# A nanobody against a Hyphomonadaceae rhodanese domain-containing protein

The binder covered a surface made of the target's hydrophobic N-terminal segment and two helices with their adjoining loops. The target was a rhodanese domain-containing protein from Hyphomonadaceae, and the binder was a 125-residue nanobody.

Target sequence: MGLFDKLFGGSSRPAIPQIDPADANDRVRKKQLILVDVRTESEWESGIPKGAHTVTLGDPRMVDTIYGFMKEDASAPVAVICRSGMRSGRAAKLLAGAGFTDVSNVRGGMMAWTAANLPVKQYRK

Starting nanobody: QVQLVESGGGLVQTGGSLRLSCAASGRTSSIIAMGWFRQAPGKEREFVSSIERVGGKTFYANSVKGRFTISRDNAKNTVYLQMNSLKAEDTAVYYCAAETRYIDPDGQLRGEDYWGQGTQVTVSS

The predicted pose of the binder on its target:
Amino acid sequence: MGLFDKLFGGSSRPAIPQIDPADANDRVRKKQLILVDVRTESEWESGIPKGAHTVTLGDPRMVDTIYGFMKEDASAPVAVICRSGMRSGRAAKLLAGAGFTDVSNVRGGMMAWTAANLPVKQYRK
Amino acid sequence: QVQLVESGGGLVQTGGSLRLSCAASGRTSSIIAMGWFRQAPGKEREFVSSIERVGGKTFYANSVKGRFTISRDNAKNTVYLQMNSLKAEDTAVYYCAAETRYIDPDGQLRGEDYWGQGTQVTVSS
């Protein structure tokens, strides 16, 4: 619970919604969702979701970098993905705490993405 | 570490105005919100206002709504509190505060709260 959270009625911030990989892929293709892969660079070398942006969890510029992907619109829908969903769950909580209002976590991560045969692309530095 | 330095306090007559400033330095990339608290003698420290890092959403205690305005200069990592229509009950030491979040080396979401030294605001009739 953060310094300012208790001052707004005592509730913690809402739980991060989960989004299924197929739904996330559909919305990315329709330009209705920004998708961010928060894995390590070495993990990206095996492929990233088609249409995704990349920034590693723990990069001190992660919040500002993601804000830039969203063209500085804190209300734009954004989803985060990692290998299994655990790292991206932490990323989503950090983003929500920073002021992003529509943050989702991709359920099951890249494991579920590839199991559903959803499109991937080559990561380019 | 984050360091916060307040300025702008002083003595002002009822109905007057003051502008407080708080400059942040150090690991400012971890800051997700900044704001102001105040403490009058013999009373508990109370929330005044805050602003979120992303999107700039603002929050105010009911006792200051319509009279105080918080703002942020993103380029300077500085927040301001414009205090108008000041009343005797606004007399207090005003503290700048910052809430931080980051990912530690173990991959866990952590954060610390940081406080300035405080600046005295005295409203006299």

All structures and outcomes were computed, and none was confirmed by experiment. Numbering is sequential along each chain and follows no antibody scheme. Each candidate was built from and compared with the working design, the best one so far.

## CDR2, CDR3 and the target's helices

G35A+I103Y+L109Y enlarged three binder residues. G35 had only grazed target F4, while in CDR3, I103 had rested on target L57, G58 and L94, and L109 on target K93 and L94. I'd call this candidate a heavy loser for predicted binding. It gave no reliable pose, so no new contacts could be read. Two tyrosines may have crowded the surface around target L94, though the alanine could also have contributed.

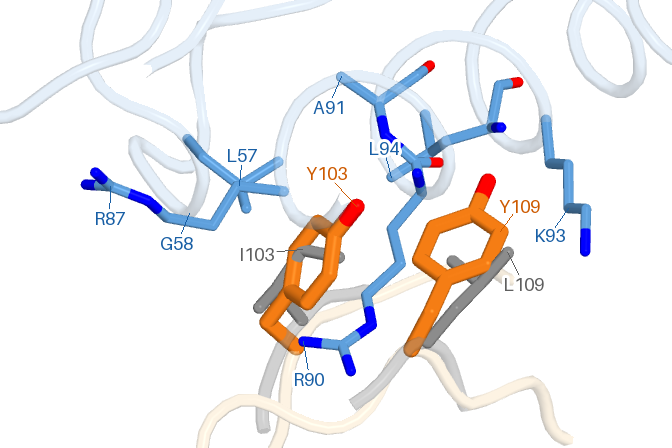
I103Y+L109Y is laid onto the earlier pose near target L57, G58, K93 and L94, with old side chains gray, new ones orange and target residues blue. Dashes in these pictures mark polar contacts in a single prediction; some don't hold up in repeat predictions, and the text doesn't count them.

R53Y+G55A+G107K replaced an arginine salt-bridged to target D64, a glycine skimming target Y67 and A74, and a glycine whose backbone hydrogen-bonded to target R90. Predicted affinity for this variant fell sharply. Again the binder could not be placed with confidence. Removal of the charge pair was a plausible cause, as was lost glycine flexibility.

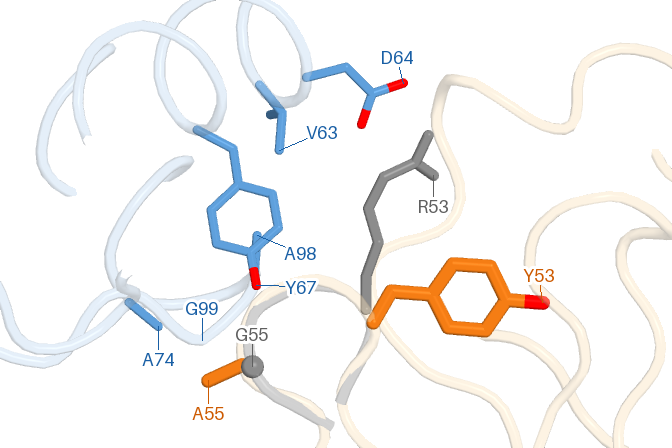
R53Y+G55A is laid onto the earlier pose beside target D64, Y67 and A74.

V54T+D113S altered a CDR2 valine nestled among target Y67, A74, A98, G99 and F100, and a CDR3 aspartate lying against target L3. I logged predicted affinity as much worse. S113 still touched target L3. T54 kept the backbone hydrogen bond to target A98 and added another, but lost packing on target A98 and G99. Elsewhere, binder E52 lost its salt bridge to target R13, and binder E99 its hydrogen bond to target F4. Threonine resembles valine in shape, so its hydroxyl may have been a poor match for this largely nonpolar pocket.

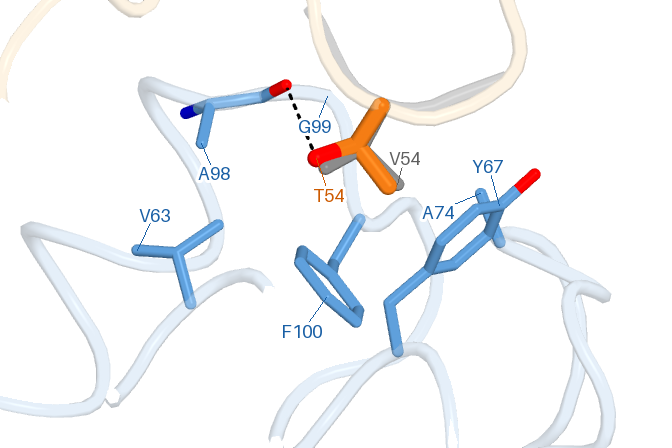
V54T is shown among target Y67, A74, A98 and F100.

E52Y+R101L removed two charges. E52 had paired with target R13 and touched target G99, while R101 had only brushed target M1, G2 and L94. According to the structural model, the pair increased binding, and both substitutions entered the working design. Y52 lay against target L7, G97, A98 and G99, and L101 settled on target L94. Binder E99 took over the salt bridge to target R13, although V54 lost packing on target A74 and A98. Better nonpolar coverage probably helped, but neither substitution was tested alone.

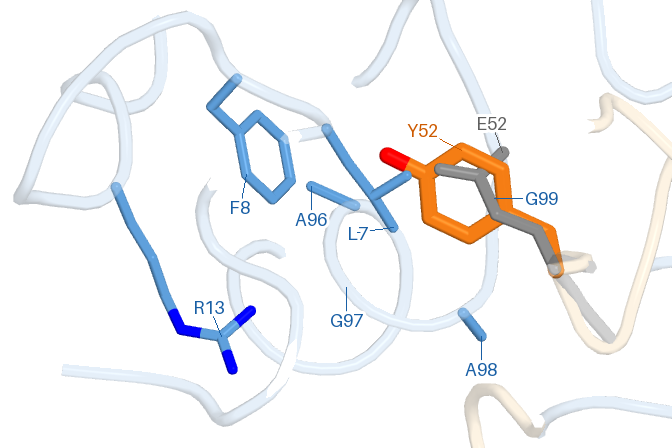
E52Y is shown with target L7, R13, G97, A98 and G99.

S29H+Y52Q+F59W changed that new tyrosine along with S29, which touched target P60, and F59, then resting on target L7. This variant was about level with the working design in predicted binding and was not kept. H29 stayed on target P60, and W59 moved to target F8. Q52 hydrogen-bonded to the backbone of target G97 and packed against target A98 and G99, which may have made up for the missing ring.

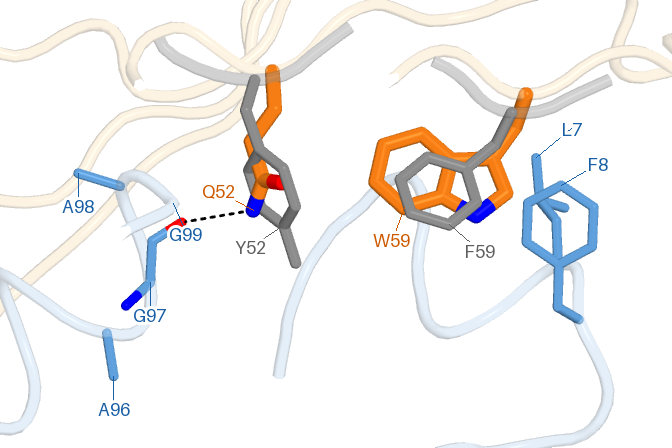
Y52Q+F59W is shown beside target L7, F8, G97, A98 and G99.

S29Y+V54I+D113N involved three separate patches. S29 had touched target P60, and D113 target L3. V54 had contacted target Y67, G99 and F100, with a backbone hydrogen bond to target A98. I'd call this candidate a winner for predicted binding, and all three substitutions were carried forward. Y29 and N113 kept the same partners, while I54 packed against target V63, Y67 and F100. The hydrogen bond to target A98 disappeared, as did the bridge from binder E99 to target R13. Isoleucine's extra carbon may have filled the pocket better, though its share of the gain was not isolated.

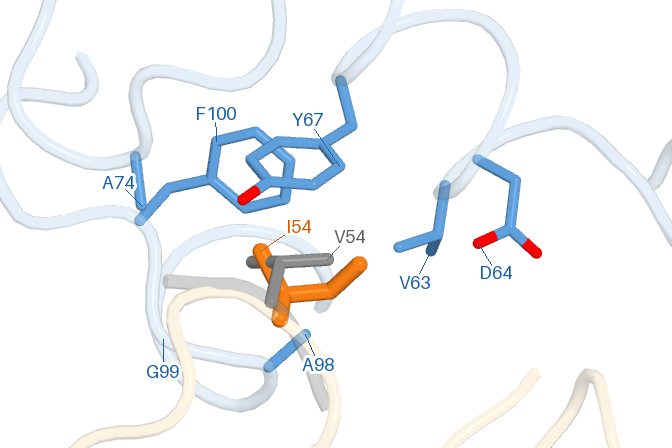
V54I is shown among target V63, Y67, A98 and F100.

## CDR1, CDR2 and the target's N-terminal segment

I32Y+M34V altered CDR1, where I32 had sat on target G97 and A98, and M34 had scarcely reached target F4. Predicted affinity dropped steeply. Y32 retained only target A98, V34 remained marginal, and binder E99 came close to the like-charged target D5. The ring may have been too bulky for the end of the helix, or shortening the usually inward-facing residue 34 may have unsettled the loop.

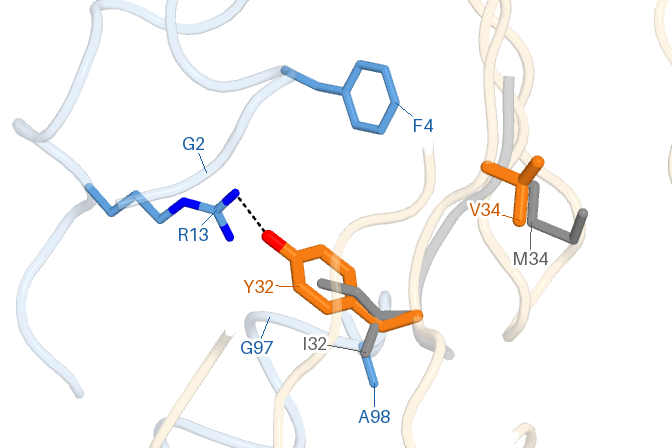
I32Y+M34V is shown with target F4, G97 and A98.

F59L+Q108E replaced a phenylalanine on target L7 and a glutamine at the fringe of target R90. Predicted affinity was logged as roughly maintained, and the working design stood. L59 reached target L7 and F8, suggesting that an aliphatic side chain could serve in place of a ring. E108 formed no salt bridge with target R90 despite the complementary charge.

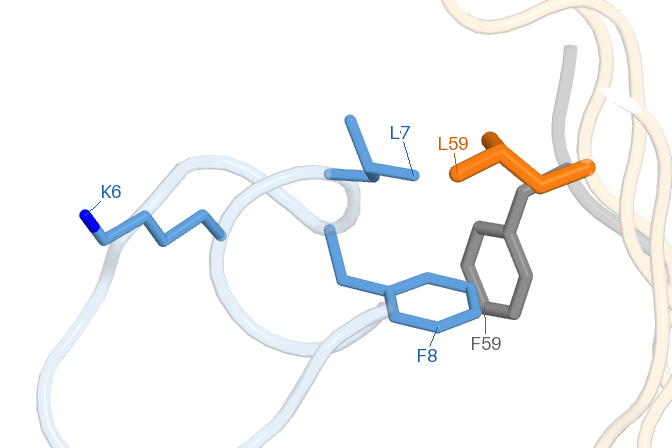
F59L is shown next to target K6, L7 and F8.

Y52S+G107T+N113D changed the tyrosine, by then on target F8 and G99, the glycine bonded to target R90, and the asparagine on target L3. In the structural model, this combination decreased binding. S52 made no stable contact, whereas T107 kept the backbone bond and added a second hydrogen bond to target R90. D113 stayed on target L3, and binder E99 approached target D5. Lost packing at position 52 or the restored negative charge may have outweighed the extra bond.

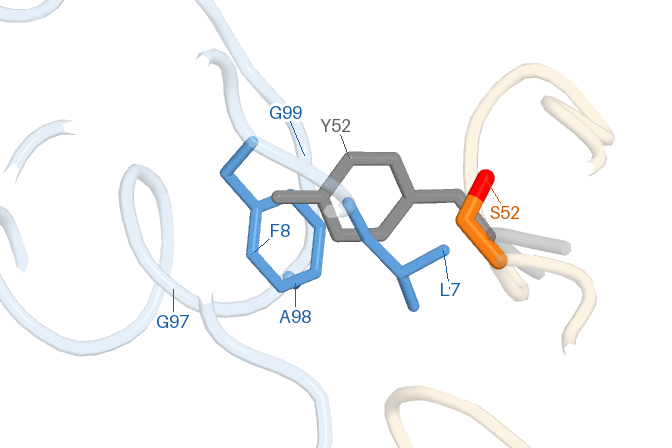
Y52S is shown with target L7, F8 and G99.

Y29L+G35V+N113D replaced residues lying on target P60, just within reach of target F4, and on target L3, respectively. The variant was predicted to be a far weaker binder than the working design. L29 touched target P60 and R61, and both V35 and D113 touched target L3. Target F4 lost its contacts with binder framework residues F37 and F47 and met binder Y52 instead. I inferred that valine had taken up room needed to seat target F4, although the other substitutions could have added to the loss.

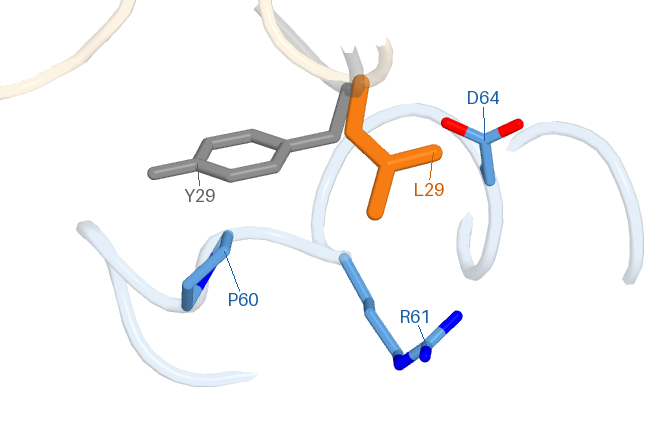
Y29L is shown near target P60, R61 and D64.

Y52L+F59Y+L101A changed the binder's contacts with target F8 and G99, target L7, and target L94 and G97, respectively. I'd call it about neutral for predicted binding, and it was not adopted. L52 kept target G99, Y59 shifted to target F8, and A101 kept target L94. Binder I54 gained packing on target G99 and a backbone hydrogen bond to target A98, perhaps offsetting the smaller side chains at 52 and 101.

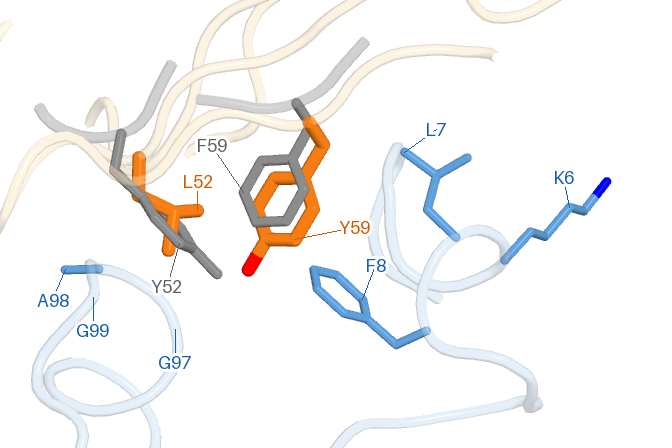
Y52L+F59Y is shown beside target L7, F8 and G99.

Y29F+S50M+Q108K replaced the tyrosine on target P60, a serine against target F4, and the glutamine grazing target R90. Predicted affinity stayed about the same, leaving the working design unchanged. F29 held target P60, suggesting that the hydroxyl was dispensable, and K108 remained peripheral. M50 reached target F4 and L7, and binder E99 regained its bridge to target R13. The contacts did not explain why these additions brought no gain.

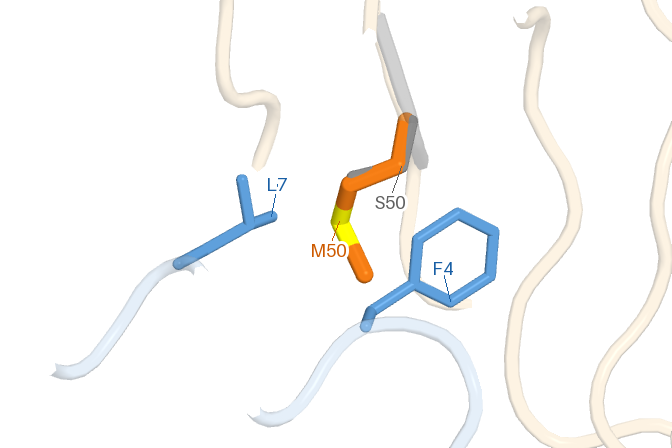
S50M is shown with target F4 and L7.

## The surface around target Y67 and L94

I54P+Q108I altered the isoleucine among target V63, Y67 and F100, and the glutamine near target R90. I logged a large loss of predicted affinity. P54 touched target Y67, A98 and F100 but not V63, I108 stayed marginal, and binder E99 neared target D5. Since position 108 had accepted either charge, proline was the likelier cause, through its shorter reach or its constraint on the CDR2 backbone.

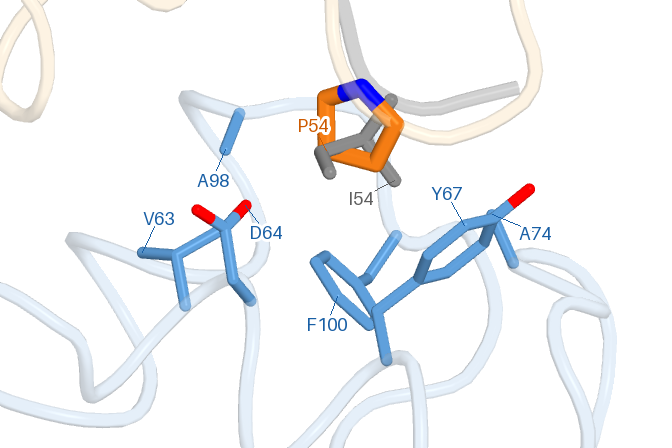
I54P is shown among target V63, Y67, A98 and F100.

Y52W+A98F+I103F introduced three larger aromatics. Y52 had contacted target F8 and G99, the binder's A98 had brushed target L3 and F4, and I103 had covered target L57, G58 and L94. According to the structural model, binding decreased greatly. W52 lay on target G97, A98 and G99, F98 found no consistent partner, and F103 traded target G58 for R90. Excess bulk was a reasonable explanation, but I could not assign it to one site.

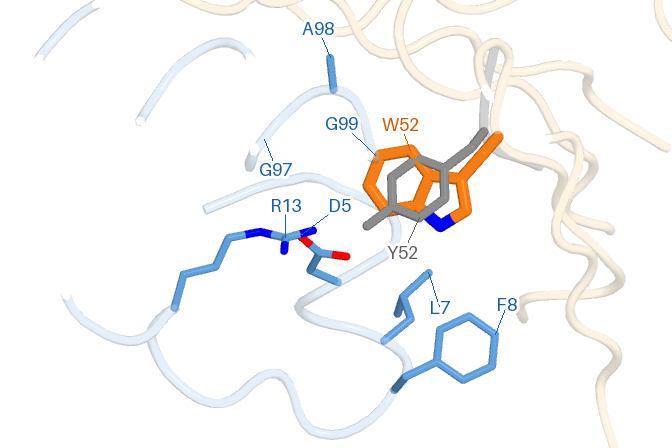
Y52W is shown with target F8, G97, A98 and G99.

I32Y+S50M+L109E replaced the isoleucine on target G97 and A98, the serine on target F4, and the leucine on target K93 and L94. This variant was predicted to bind far more weakly than the working design. Y32 contacted target V63, L94 and A98, and M50 again reached target F4 and L7. E109 kept only target K93, without a salt bridge, and binder I103 lost target G58. Because S50M had been tolerated earlier, suspicion fell on the ring at 32 and the charge placed beside nonpolar target L94.

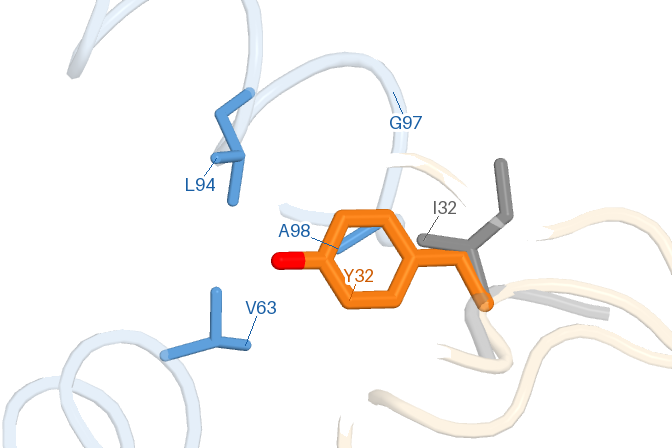
I32Y is shown near target V63, L94, G97 and A98.

## The whole interface

The best design overall carried S29Y+E52Y+V54I+R101L+D113N. Its interface was modelled with confidence, and its predicted binding was far better than that of the starting nanobody.

Final nanobody: QVQLVESGGGLVQTGGSLRLSCAASGRTYSIIAMGWFRQAPGKEREFVSSIYRIGGKTFYANSVKGRFTISRDNAKNTVYLQMNSLKAEDTAVYYCAAETLYIDPDGQLRGENYWGQGTQVTVSS

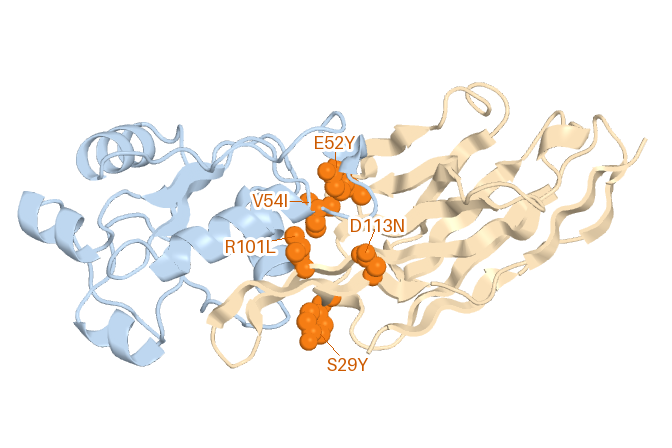
The whole final complex is shown with the target pale blue, the binder pale orange and the side chains that differ from the start as orange spheres.

The predictions favored a mostly hydrophobic interface with a few polar anchors. Binder A33, F37, F47, S50, N113 and W115 surrounded target L3 and F4, whose backbone hydrogen-bonded to binder E99. Along the helices, medium aliphatic side chains were favored: I54 against target V63, Y67 and F100, I32 on target G97 and A98, and L101, I103 and L109 around target L94. Binder R53 paired with target D64, and the backbone of G107 bonded to target R90.

Other binder positions allowed more choice. Tyrosine, glutamine and leucine all served at 52, tyrosine and phenylalanine at 29, and leucine or an aromatic at 59. Position 101 tolerated alanine, 50 methionine, and 108 either charge.

The predictions argued against filling in binder G35, placing aromatics at 32, 103 or 109, putting threonine or proline at 54, shrinking 52 to serine, removing R53, or placing an acid at 109 or 113. Each of these cautions was inferred from substitutions made in combination.